# Side-chain swaps in a minibinder against a phospholipase D-like protein

The target was a phospholipase D-like domain-containing protein from unclassified Gammaproteobacteria.

Target sequence: MPIPRPGATASRSITATLDEARAATEQVTARARRLLAIYTPDLEPAIYDDPRFLETLRKLVLTRGYARVRVLLADPARVIYDASKFVRLARRITSHIDIRNIRADYRSNHSAFVIADDRALYYRAQAAGWHGIVETDDPAVARRYLAWFEEAWLASDPQAGARQQQQ

Starting binder: MTEEEERFVRELIRLVERGKRNPPGMFEIYGQAYKRFAEFAVEKFGLDEDTAASFAQYFVFFAQFKGEEEAREVLEEARRLARR

The two are predicted to dock like this:
Amino acid sequence: MPIPRPGATASRSITATLDEARAATEQVTARARRLLAIYTPDLEPAIYDDPRFLETLRKLVLTRGYARVRVLLADPARVIYDASKFVRLARRITSHIDIRNIRADYRSNHSAFVIADDRALYYRAQAAGWHGIVETDDPAVARRYLAWFEEAWLASDPQAGARQQQQ
Amino acid sequence: MTEEEERFVRELIRLVERGKRNPPGMFEIYGQAYKRFAEFAVEKFGLDEDTAASFAQYFVFFAQFKGEEEAREVLEEARRLARR
Repeated sequence: MPIPRPGATASRSITATLDEARAATEQVTARARRLLAIYTPDLEPAIYDDPRFLETLRKLVLTRGYARVRVLLADPARVIYDASKFVRLARRITSHIDIRNIRADYRSNHSAFVIADDRALYYRAQAAGWHGIVETDDPAVARRYLAWFEEAWLASDPQAGARQQQQ
Repeated sequence: MTEEEERFVRELIRLVERGKRNPPGMFEIYGQAYKRFAEFAVEKFGLDEDTAASFAQYFVFFAQFKGEEEAREVLEEARRLARR
């Protein structure tokens, strides 16, 4: 290849554009069987309101009764609920999709990622950009990020509806 | 590598290693290493911001999961690209 991306392999690829971030998110989501874990600042409508992602998500939860989708929001005040297709879908299948506002002491994490089960990951070190790494089958990487997610998930108390602000 | 580049990459690798030992705060530390690498690549190597961000993403990933040699190679690749 005349201009290869640094560090790419058969199971690892990189993203640099929105279209690539959308494709990576859908690719990882399509691999989930039991758990899809999403860490995002504000549901990022450019990614999570994309029709390809939503159809893949819908297929997961409708065809796998044990599947769970967990979303941690780093900046929930920025979520535009009335315009969010993700939220509309989540409200129709509330038994499968849980959204929590991350506890404030975890908010210093400015990355974004999506993890399928404990094996696949799409990670952007800065959520504000589209540069990221996809690992389609790397449990060592996925489990480390999942361990952080699960700790933050358990620490972030559930409430009726999304938490709007911290007092 | 120049002396400046060697100090820089060693400092960043040590920073990522500290993050690995502190899981609750590790992503904040990785974000700092990302930003410092991208800024260095723009300022020192003259790379555009998009290219610098791609190398910064890879540097932080390799420093976390692959090792010091692989992370150092990311800097060398950025430098080689800049010489063109």

All structures and binding effects here were computed rather than measured.

## Pro24Lys

Binder Pro24, in a loop, only grazed the target's Trp148 and Glu151. Our calculations indicated that Pro24Lys favored complex formation, and it became the best design so far.

The lysine formed a salt bridge with target Asp105, packed against Tyr106 and made a backbone hydrogen bond with Trp148. Its reach and positive charge probably outweighed the cost of sitting near the target's Arg103.

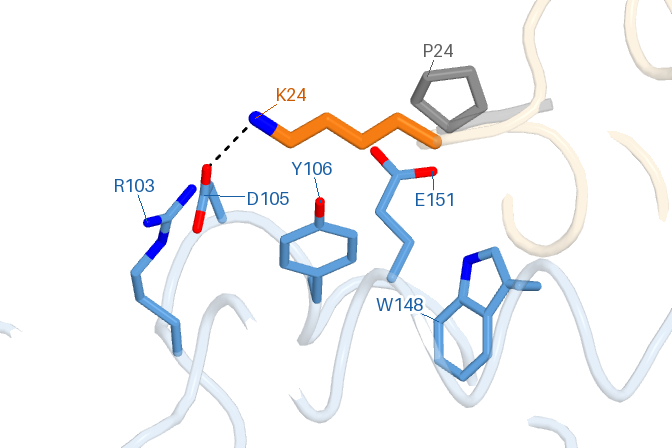
Pro24Lys near Arg103, Asp105, Tyr106 and Trp148, with the old side chain gray, the new one orange and target residues blue. These views use one predicted model apiece and draw its polar contacts as dashes; the discussion ignores those that don't recur across predictions.

## Phe61Glu

Phe61, on the binder's third helix, rested against target Arg12, Ile133, Glu135 and Val141. This mutant was flagged as probably far looser than the best design so far, and was dropped.

The complex could not be placed with confidence, so there were no reliable new contacts to inspect. Trading an aromatic ring for a charge may have removed packing that this version of the binder depended on.

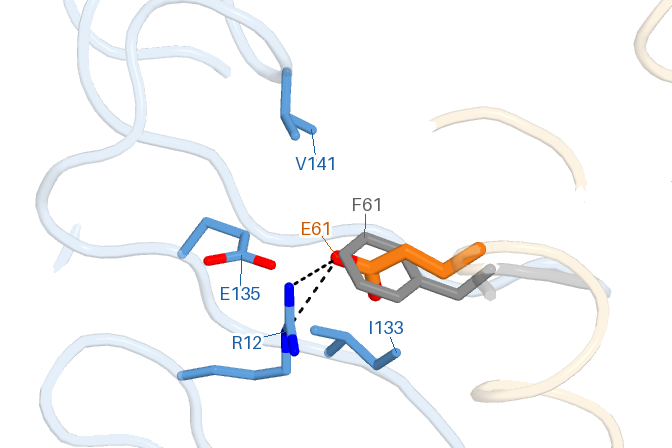
Phe61Glu with target Arg12, Ile133, Glu135 and Val141.

## Lys24Ile

Binder Lys24 engaged the target's Asp105, Tyr106 and Trp148. With isoleucine in its place, the complex was expected to be less stable, so lysine stayed.

Ile24 still packed against target Tyr106, but the salt bridge and backbone hydrogen bond were gone. Hydrophobic contact alone apparently could not replace them.

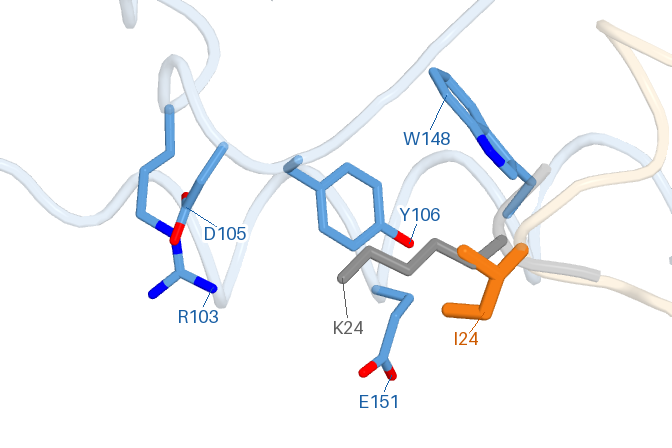
Lys24Ile with target Arg103, Asp105, Tyr106 and Trp148.

## Asp50Leu

Asp50, on the binder's third helix, had a backbone hydrogen bond with target His131. Checked in silico, Asp50Leu looked like a downgrade and was discarded.

Leucine hardly reached the histidine, and losing the hydrogen bond was a plausible cause. A new salt bridge elsewhere, from binder Lys66 to target Asp138, did not rescue the mutant.

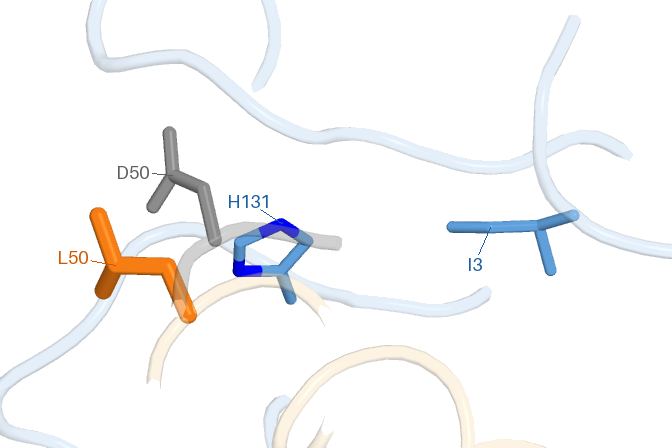
Asp50Leu with target Ile3 and His131.

## Met26Ile

Met26, on the binder's second helix, lay against target Trp148. The calculations flagged Met26Ile for a large possible affinity loss, and methionine was retained.

Isoleucine held no lasting contact with the target, and neighboring binder Phe27 lost its packing on target Phe113. A shorter, branched side chain probably could not follow the tryptophan ring as flexible methionine did.

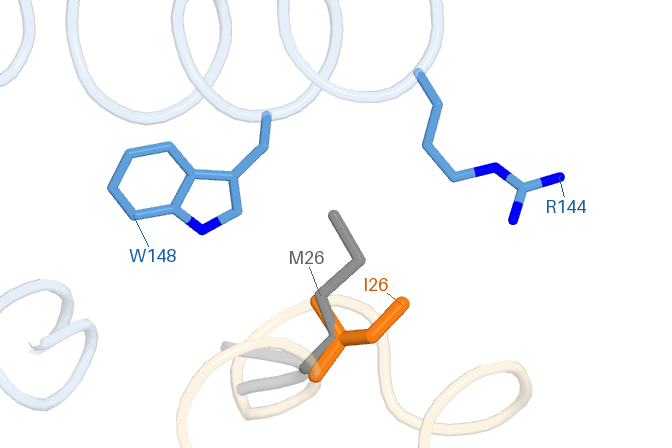
Met26Ile with target Arg144 and Trp148.

## Gln57Tyr

Gln57, on the binder's third helix, hydrogen-bonded to the backbone of target Ala125 and packed against Ala125, His131, Gly132 and Ile133. Following Gln57Tyr, the binder was predicted to bind more strongly, making this the best design so far.

Tyrosine preserved those contacts, extended to target Ile14 and Tyr123, and added a hydrogen bond to the His131 backbone. The ring likely filled this patch of strand and loop more completely without giving up polar anchoring.

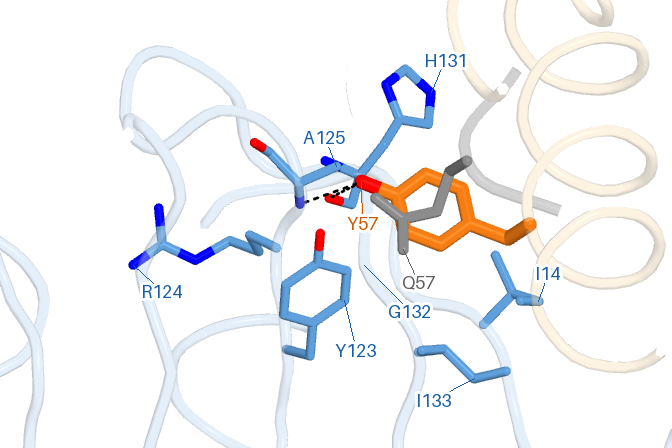
Gln57Tyr with target Ile14, Tyr123, Ala125, His131, Gly132 and Ile133.

## Lys66Gln

Lys66, on the binder's third helix, sat near another positive charge, target Arg12. Our calculations indicated that Lys66Gln was neutral toward complex formation, and it was not adopted.

Glutamine just brushed the arginine. Either the repulsion had been minor, or small packing changes elsewhere offset its removal.

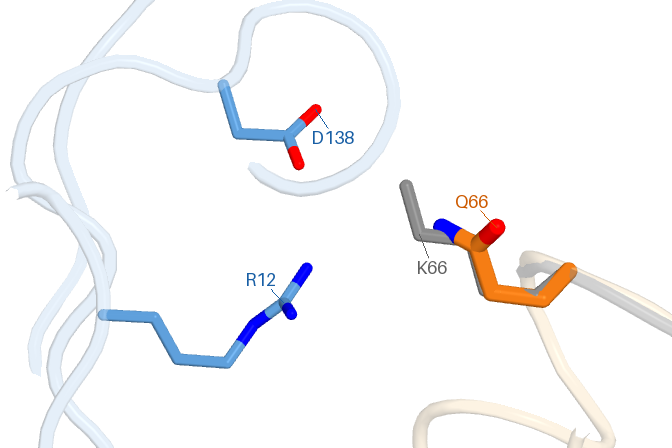
Lys66Gln with target Arg12 and Asp138.

## Arg84Gln

Arg84, the binder's C-terminal residue, had no consistent contact with the target. Arg84Gln came out as probably indistinguishable from the best design so far, so arginine stayed.

Glutamine made no regular contact either, suggesting that this end of the chain contributed little.

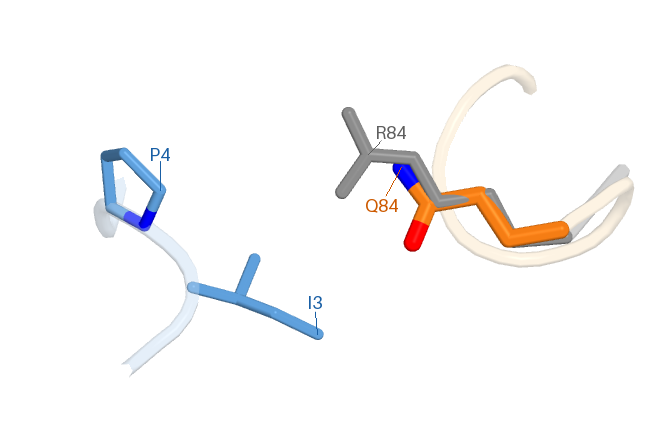
Arg84Gln with target Ile3 and Pro4.

## Phe61Glu with Tyr57 in place

The same swap was now made in the binder carrying Tyr57, where Phe61 packed against target Arg12, Ile133 and Val141. With Glu61, the complex was expected to be more stable, and this became the best design so far.

Glutamate formed a salt bridge with target Arg12 and still touched Val141, although the acidic Glu135 and Asp138 were close by. Only Gln57Tyr separated this mutant from the earlier Phe61Glu. Perhaps the tyrosine's broader packing made the phenylalanine dispensable and let the charge pair pay off, though the contacts did not establish that.

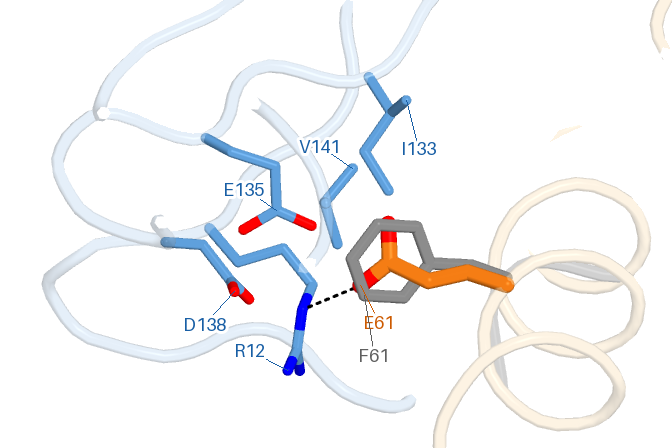
Phe61Glu with target Arg12, Ile133, Glu135, Asp138 and Val141.

## Tyr30Phe

Tyr30, on the binder's second helix, skimmed target Tyr123, Arg144 and Tyr145. In silico, Tyr30Phe looked like a wash and was left out.

Phenylalanine stayed in marginal contact with both target tyrosines, so the missing hydroxyl had probably done little at the interface.

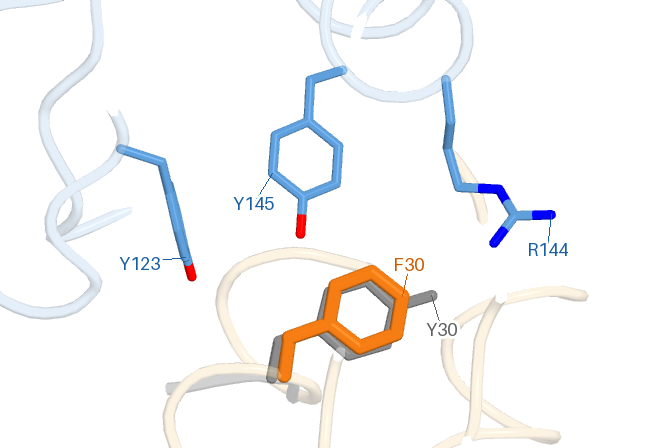
Tyr30Phe with target Tyr123, Arg144 and Tyr145.

## Tyr34Ile

Tyr34, further along that binder helix, leaned on target Ala125 and Gln126. The computed verdict on Tyr34Ile was a possible no-op for affinity, and tyrosine remained.

Isoleucine made only glancing contact with target Tyr123 and Ala125. The ring's packing on this loop therefore seemed to be worth little.

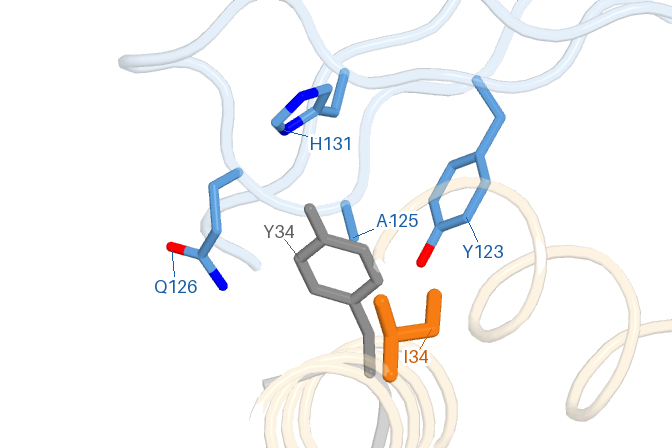
Tyr34Ile with target Tyr123, Ala125, Gln126 and His131.

## Thr51Val

Thr51, on the binder's third helix, did not reliably touch the target. After Thr51Val, the binder was predicted to bind about as strongly as before, and the swap was not kept.

Valine, similar in shape but nonpolar, also found no partner, which likely explained the tie.

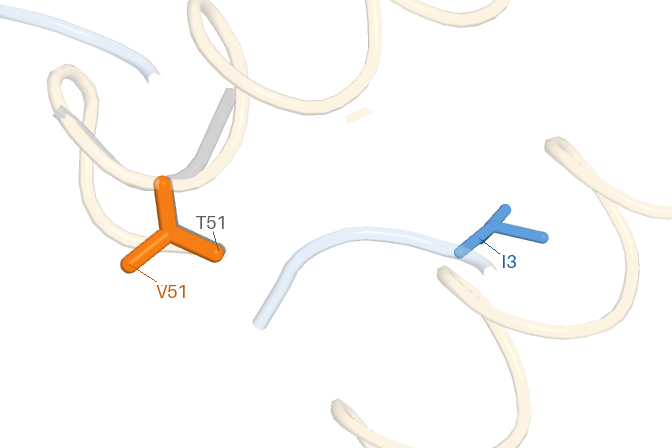
Thr51Val with target Ile3.

## Ala53Tyr

Ala53, on the same binder helix, packed against target His131. Our calculations indicated that Ala53Tyr strongly disfavored complex formation, so alanine stayed.

Tyrosine still contacted the histidine, while binder Phe65 lost its packing on target Tyr145. The bulky ring may have nudged the helix out of position, but the contacts did not clearly account for so large a drop.

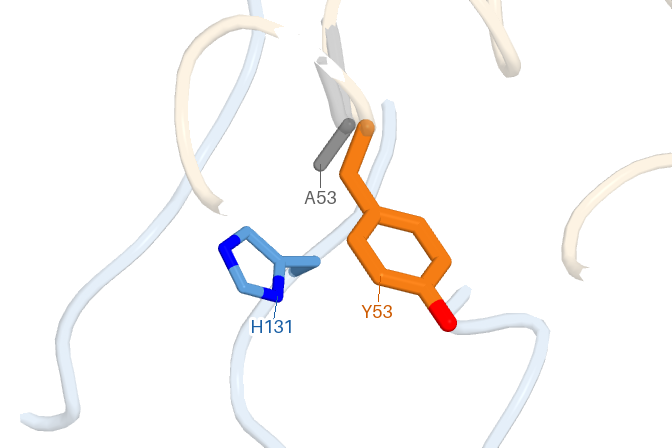
Ala53Tyr with target His131.

## Ser54Tyr

Ser54, next along the binder, sat against target Ile14. Ser54Tyr was flagged as probably binding much like the best design so far, and was set aside.

The ring kept target Ile14 and also reached Ile3. There seemed to be room for bulk here, but little to gain from touching the target's potentially mobile N-terminus.

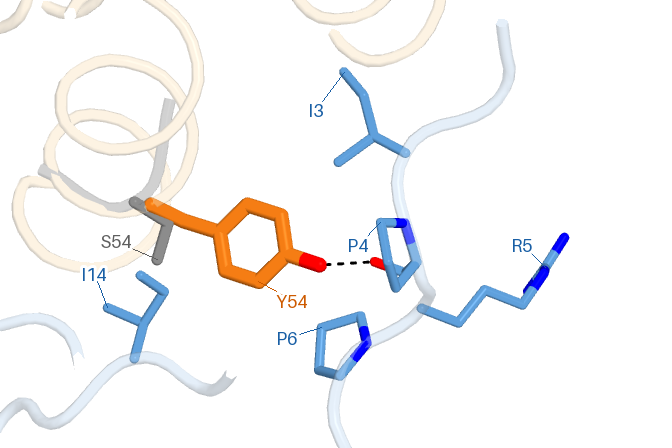
Ser54Tyr with target Ile3, Pro6 and Ile14.

## Asp50Ser

Binder Asp50 was hydrogen-bonded to target His131. With serine there, the complex was expected to be about as stable as before, and aspartate was retained.

Serine also hydrogen-bonded to the histidine. Together with the leucine mutant, this suggested that the bond mattered more than the negative charge.

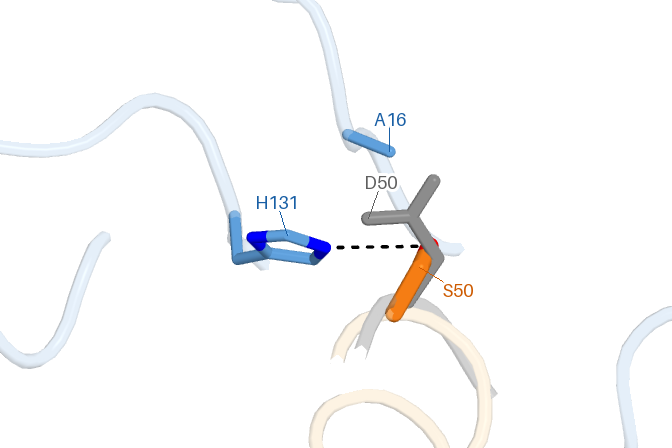
Asp50Ser with target Ala16 and His131.

## What the predictions favored

The best design overall carried Pro24Lys/Gln57Tyr/Phe61Glu. It was predicted to bind far better than the starting binder, with a confidently modelled interface.

Final binder: MTEEEERFVRELIRLVERGKRNPKGMFEIYGQAYKRFAEFAVEKFGLDEDTAASFAYYFVEFAQFKGEEEAREVLEEARRLARR

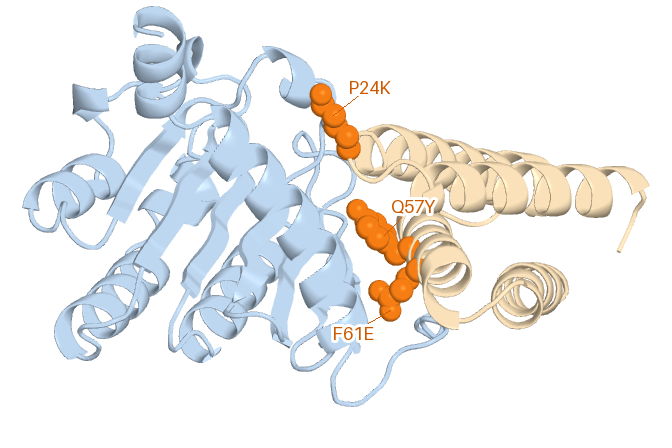
The final complex, with the target pale blue, the binder pale orange and the side chains changed by Pro24Lys/Gln57Tyr/Phe61Glu as orange spheres.

Around the target's Asp105, Tyr106 and Trp148, the predictions favored a long, positive side chain at binder position 24 and a flexible hydrophobic one at 26. Isoleucine was a poor substitute at both.

On the target's strands, they favored tyrosine at binder position 57, combining broad packing with hydrogen bonds to the backbone. Glutamate at 61 paired with target Arg12, but helped only with Tyr57 present, so that swap should not be transferred alone. Beside target His131, the models preferred a small residue at binder position 53 and a hydrogen-bonding one at 50, arguing against a bulky ring at the former or leucine at the latter.

The binder's Phe27, Tyr58 and Phe65 supplied much of the remaining modelled packing. Phe27 lay against the target's Phe113, Tyr123, Tyr145 and Trp148, Tyr58 against Pro6, Ile14 and Ile133, and Phe65 against Val141, Arg144 and Tyr145. None was swapped, so the case for keeping them aromatic rested on contacts alone. The swaps tried at binder positions 30, 34, 51, 54, 66 and 84 made little predicted difference.